# Substitutions in a minibinder against a GIY-YIG nuclease family protein

The binder covers a surface made mostly of loops on its target, a GIY-YIG nuclease family protein from Pseudomonadota. Strand and helix residues complete the site, which mixes aromatic side chains, positive charges and exposed backbone.

Target sequence: MTSETPGPKRTDGWVYVLSNPAWPGYVKVGSSLDARDRLRSYQTSSPFRDYTLECLVQVPDRRGFERSLHTALEGHRVGHTEWFRVHPQDVRNILNDMNKELP

Starting design, a helical minibinder of 85 residues: NVREALLLLFSDMEDMDEEELEEFLKEMKELREKYPDGSFIKKYIEEVFEGENFSEEEIQKAVDLFLKFMQENPRFKKIYDELMQ

Predicted starting complex, target first:
């Protein structure tokens, strides 16, 4: 009965995939409550301002979906960072398959 | 190349929210207890880049740059001071 999130904490949101021309062949995978605000932050706060949004998916459980995508990409992960050695199209294909499984 | 990998790690670290920063500090303290001779930073770097096949010289350079990043970054300076005493 009791939610594990105290107060008005939300589980839904966005999972995003970013690339940066400084690191061709890599993508970063994250999640956010508000994709537009998060992307704005990457464009203004990061020392590497040239992020490109490759994929954006709205999901009911953003952290769970993010974890599933990380697991699907685990063989390509750079160390223990949130960056992966994959082409954006490969990630898009995986995302499309995962998104079809959502209610 | 180790410098490129470090920039990816620094990007992730700058994206941490307050909860993630607290978890990072907790994990670093646990590692410090396991390696009290001060090698815990090197162990962290080795674990973060497991599978990247960096040389010992590259790992040591990464440790130096990592510590400089934490010392010079306002969000990590407090954590750096607490860890390094």
């Amino acid at each position: 009965m009791t939610s594990e999130t105290p107060g008005p904490k939300r589980t839904d949101g966005w999972v995003y995939v970013l690339s940066n021309p400084a690191w061709p062949g890599y993508v970063k995978v994250g999640s956010s409550l508000d994709a537009r605000d998060r992307l704005r932050s990457y464009q203004t706060s990061s020392p590497f301002r040239d992020y490109t949004l490759e994929c954006l998916v709205q999901v009911p459980d953003r952290r769970g979906f993010e974890r599933s995508l990380h697991t699907a990409l685990e063989g390509h992960r750079v160390g223990h960072t949130e960056w992966f050695r994959v082409h954006p199209q490969d990630v898009r294909n995986i995302l499309n398959d995962m998104n079809k499984e959502l209610p | 190349n180790v410098r490129e990998a470090l920039l990816l790690l620094f990007s992730d670290m700058e994206d941490m929210d307050e909860e993630e920063l607290e978890e990072f500090l907790k994990e670093m303290k646990e590692l410090r207890e396991k390696y009290p001779d001060g090698s815990f930073i090197k162990k962290y770097i080795e674990e973060v880049f497991e599978g990247e096949n960096f040389s010992e010289e590259e790992i040591q350079k990464a440790v130096d740059l990592f510590l400089k990043f934490m010392q010079e970054n306002p969000r990590f300076k407090k954590i750096y001071d607490e860890l390094m005493q």

All structures and outcomes here are predictions from a structural model, plausible but not checked by experiment.

In the starting design, the binder's first helix lays L7 and L8 against the aromatic patch around target W23, while its D12 and D15 pair with target K28. The third helix and the loop after it meet target G79, H80 and R85. Every substitution is in the binder, and each variant is made from the best design so far and compared with it.

Variant 1. Changing E to P at position 14 and E to D at position 50 is expected to reduce affinity. Binder E14 originally rests on target P47, and binder E50 only grazes target H80. The variant cannot be placed reliably on the target. Proline lacks the backbone NH that a helix needs and may distort the first helix, though its effect is not tested alone.

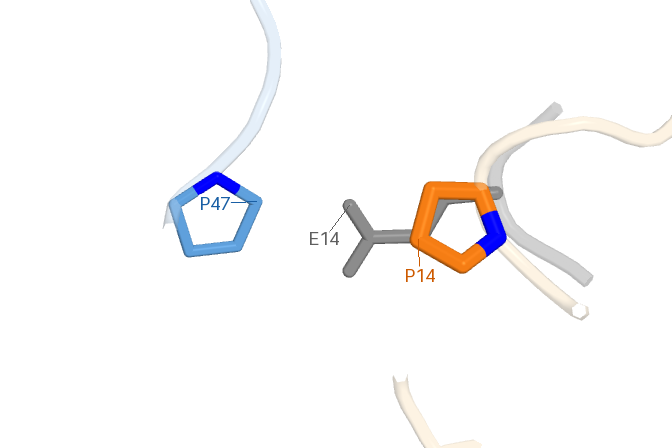
E to P at position 14 near target P47, overlaid on the earlier pose, with the old side chain gray, the new one orange and the target's residues blue. Each close-up shows one of several predicted models, with close polar atoms joined by dashes; some don't hold up in repeat predictions, and the text doesn't count them.

Variant 2. With V to N at position 48, the design scores below the starting one. Binder V48 forms a backbone hydrogen bond with the backbone of target H80. Asparagine could in principle keep that bond, yet no dependable bound structure emerges. A nonpolar side chain may help hold this stretch of backbone in position.

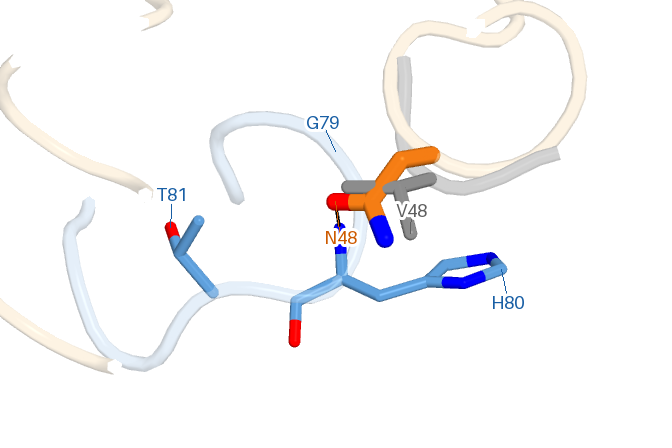
V to N at position 48, beside target G79, H80 and T81.

Variant 3. The pair S to N at position 11 and E to W at position 50 is predicted to diminish binding. The hydroxyl of binder S11 hydrogen-bonds to target Y51, whereas position 50 lies at the fringe of the interface. The new contacts are uncertain. Asparagine may fit poorly in the space serine occupies, but the bulky tryptophan could also contribute.

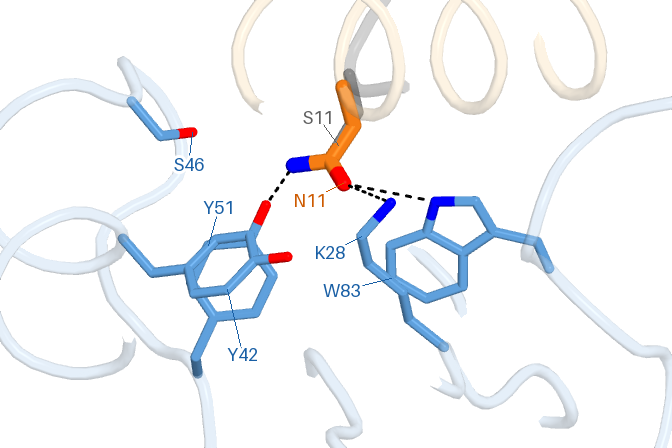
S to N at position 11, among target K28, Y42, S46, Y51 and W83.

Variant 4. A design with E to G at position 4 and L to I at position 7 is predicted to bind more weakly. Binder E4 lies against target W23 and Y26, and binder L7 against target W23 and F48. The variant has no well-defined placement. Glycine removes a side chain and isoleucine branches closer to the backbone, so either could loosen this packing or weaken the helix.

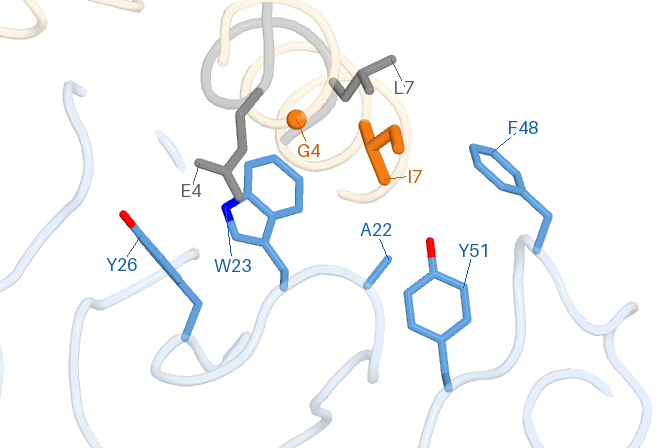
E to G at position 4 and L to I at position 7, near target W23, Y26 and F48.

Variant 5. Substituting D to H at position 12 and D to N at position 15 gives a variant that scores below the starting design, which remains the best so far. Both aspartates form salt bridges with target K28, and binder D15 forms another with target R38. Binder D12 also hydrogen-bonds to target W83 and the backbone of target E82. Losing two negative charges plausibly explains why the model no longer settles on a complex.

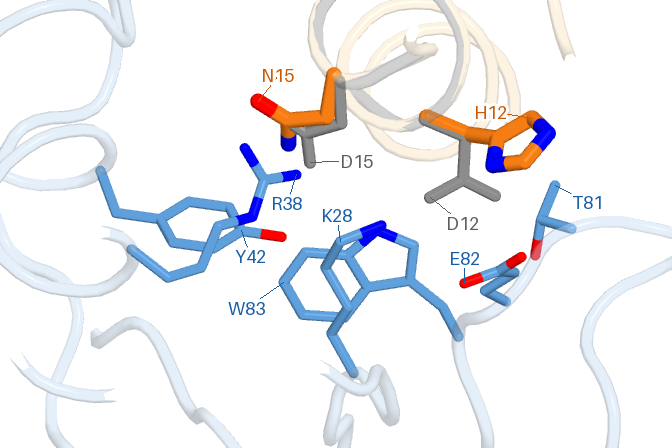
D to H at position 12 and D to N at position 15, overlaid on the earlier pose, with target K28, R38, E82 and W83.

Variant 6. Together, E to A at position 14 and V to M at position 48 are expected to enhance affinity, and both are carried forward. Alanine keeps the contact with target P47. Methionine keeps the backbone hydrogen bond to target H80 and also packs against that residue. Its long, flexible side chain may suit the histidine, although alanine's preference for helices could help too.

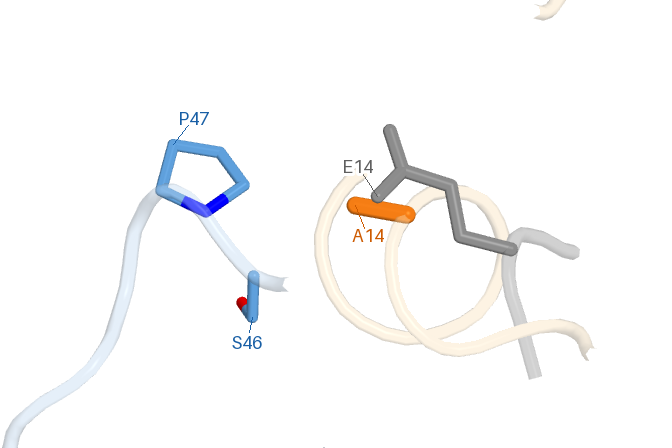
E to A at position 14, next to target S46 and P47.

Variant 7. Changing I to V at position 41 and E to K at position 57 leaves predicted binding about the same, and neither is kept. These positions, in the third and fourth helices, have no consistent contact with the target before or after. A hydrogen bond appears between the backbone of binder D15 and target R38, without evident benefit.

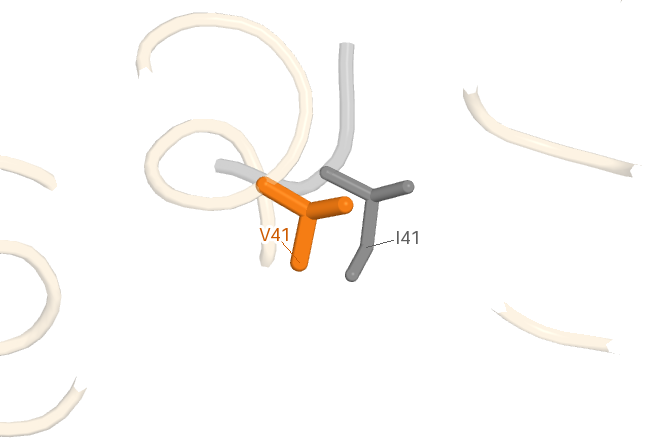
I to V at position 41, with no target residue close enough to draw.

Variant 8. With S to L at position 11 and D to V at position 15, the binder is predicted to bind much more weakly. In the best design so far, S11 nestles against target W23 and F48 and hydrogen-bonds to target Y51. Binder D15 pairs with target K28 and hydrogen-bonds to target S46 and Y51. Neither new side chain can make those polar interactions, which may be why no convincing complex forms.

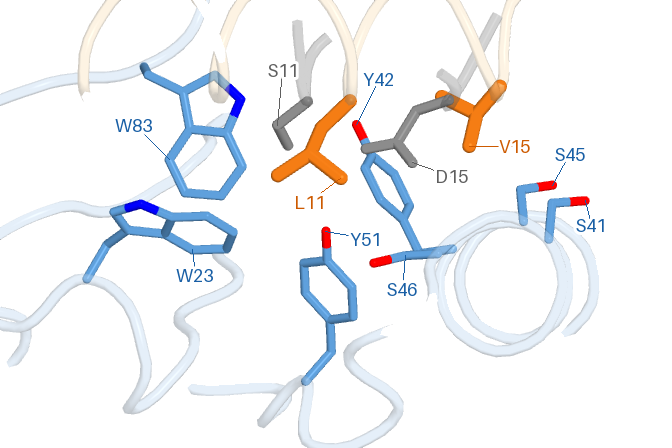
S to L at position 11 and D to V at position 15, among target W23, Y42, S46 and Y51.

Variant 9. The combination of D to E at position 12 and E to D at position 52 scores far below the best design so far. Binder D12 bonds to target K28, E82 and W83, while binder E52 reaches from its loop to target R85 and the backbone of target G79. Both charges survive, but the variant's position on the target is unresolved. Side-chain length probably matters at one or both sites.

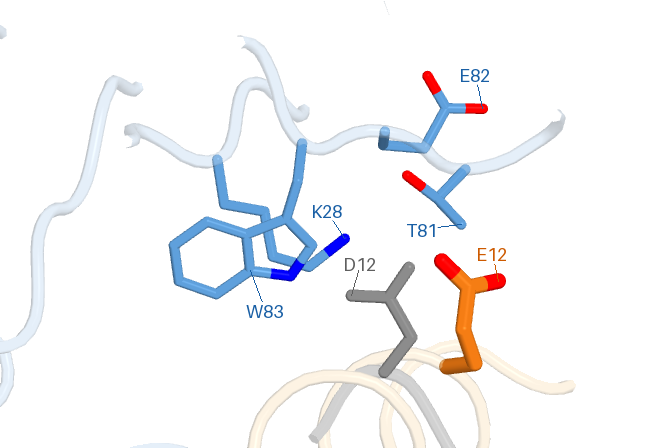
D to E at position 12, with target K28, T81, E82 and W83.

Variant 10. Introducing L to F at position 9 and D to A at position 15 is expected to reduce affinity sharply. Binder L9 touches target T81, where a rigid ring may be hard to accommodate. Alanine removes the carboxylate that engages target K28, S46 and Y51. The model gives no trustworthy arrangement, and the two effects cannot be separated here.

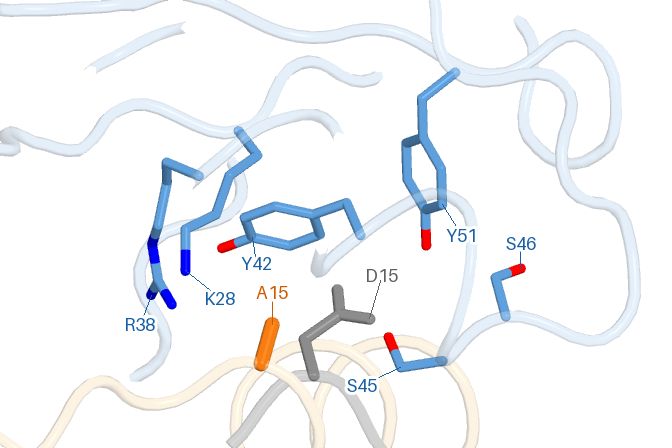
D to A at position 15, near target K28, R38, Y42, S46 and Y51.

Variant 11. The substitutions L to W at position 8 and M to D at position 48 are predicted to diminish binding greatly. Binder L8 sits among target W23, Y26, V78 and W83, a pocket that tryptophan may overfill. Aspartate puts a short, charged group where methionine lies against target H80. Either could account for the lack of a clear bound structure.

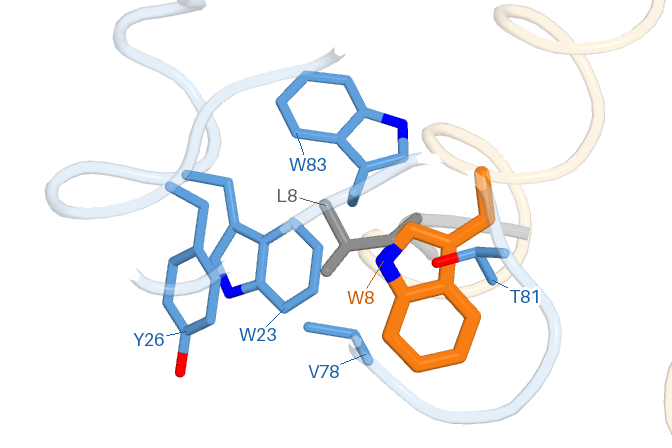
L to W at position 8, among target W23, Y26, V78, T81 and W83.

Variant 12. On its own, A to P at position 5 is predicted to boost binding, and it is retained. Alanine only brushes target V78, whereas the proline ring packs against it. Nearby, binder D12 gains contact with target T81, and binder D15 adds packing with target K28 and a backbone hydrogen bond to target R38. Proline is often tolerated near the start of a helix, so it may add nonpolar contact here at little structural cost.

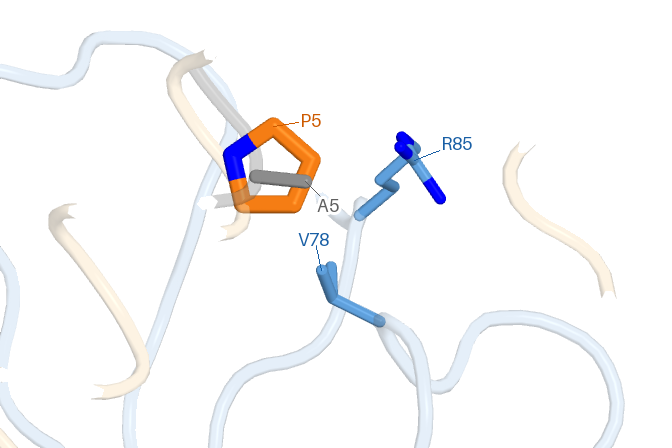
A to P at position 5, with target V78 and R85.

Variant 13. A variant carrying A to E at position 14 and E to Y at position 52 scores far below the best design so far. Binder A14 has no stable contact at this stage, and glutamate restores one with target P47. Tyrosine gives up the salt bridge to target R85 and the hydrogen bond to target G79, and merely skims that loop. Binder F49 now meets target G79, but binder P5 loses target V78. The lost bonds of E52 are the likelier cause, though this is not isolated.

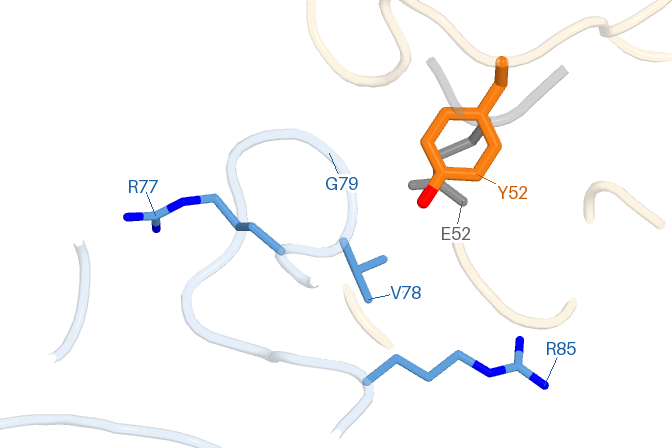
E to Y at position 52, beside target R77, V78, G79 and R85.

Variant 14. With L to W at position 8 and M to T at position 48, the design is predicted to bind far more weakly. Threonine has less reach than methionine toward target H80, and tryptophan again replaces the leucine in the aromatic pocket. No reliable complex is found. The resemblance to variant 11 suggests crowding at position 8, but both variants also remove M48.

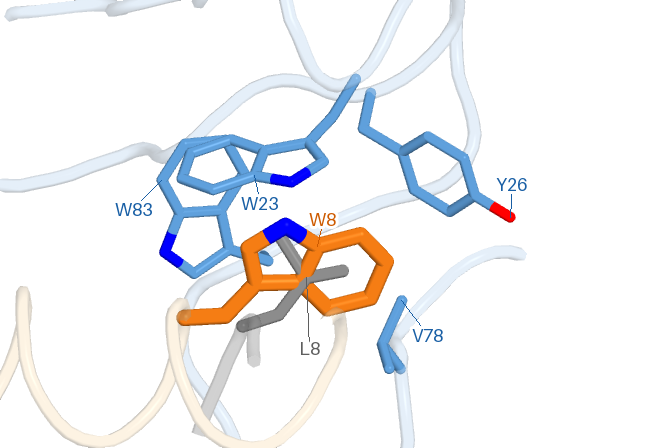
L to W at position 8, with target W23, Y26, V78 and W83.

Variant 15. Changing E to K at position 33 and S to G at position 39 yields a design that scores above the best so far, and both substitutions are kept. These positions, in the second and third helices, make no lasting contact with the target in either form. Elsewhere, binder L9 loses its contact with target T81. The contacts do not explain the gain.

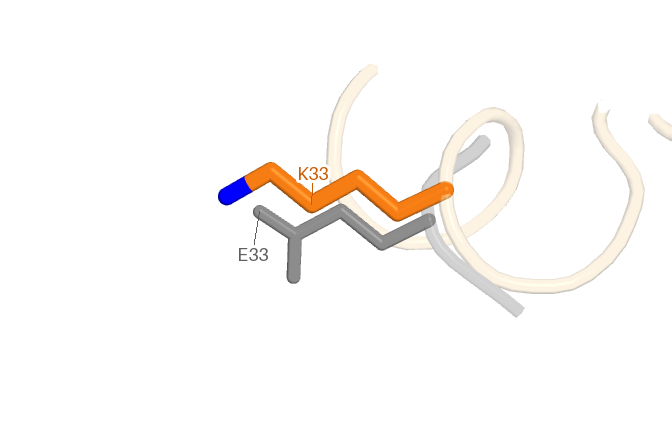
E to K at position 33, with no target residue near enough to show.

Variant 16. Pairing D to A at position 15 with E to A at position 19 is expected to reduce affinity, and neither is adopted. Binder A15 keeps the backbone hydrogen bond to target R38 and the packing with target Y42, but loses the bonds to target K28 and Y51. Binder D12 trades its contacts with target E82 for a hydrogen bond to target Y42. Position 19, in the second helix, has no regular contact either way, so the missing D15 carboxylate is the more probable cause.

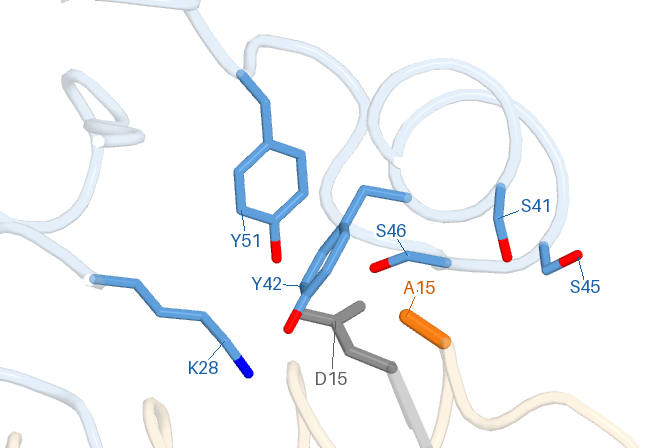
D to A at position 15, among target K28, Y42, S46 and Y51.

The best design overall is variant 15, which is predicted to bind much more tightly than the starting design. It carries A to P at position 5, E to A at position 14, E to K at position 33, S to G at position 39 and V to M at position 48.

Final sequence: NVREPLLLLFSDMADMDEEELEEFLKEMKELRKKYPDGGFIKKYIEEMFEGENFSEEEIQKAVDLFLKFMQENPRFKKIYDELMQ

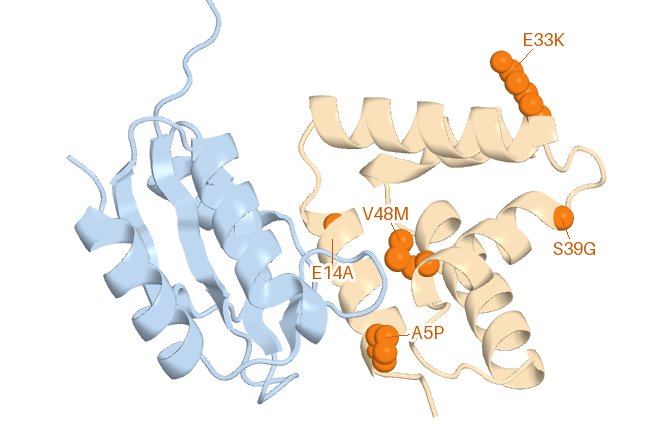
The final complex, with the target pale blue, the binder pale orange and the side chains that differ from the start as orange spheres.

Against this target, the predictions favor a first helix that combines nonpolar packing with short polar side chains. Binder L7 and L8 cover the aromatic patch, P5 rests on target V78, and the small S11 hydrogen-bonds to target Y51. Aspartates at binder positions 12 and 15 share target K28, while binder D17 and E20 pair with target R38 in the final model. At the target loop around H80, the predictions favor methionine at binder position 48 and a glutamate at position 52 that reaches target G79 and R85.

They disfavor removing or resizing the acids at positions 12, 15 and 52, enlarging positions 8 and 11, disturbing the packing at positions 4 and 7, and placing proline at position 14 or a short polar residue at position 48. Most of these cautions come from paired substitutions, so the share of each position remains an inference.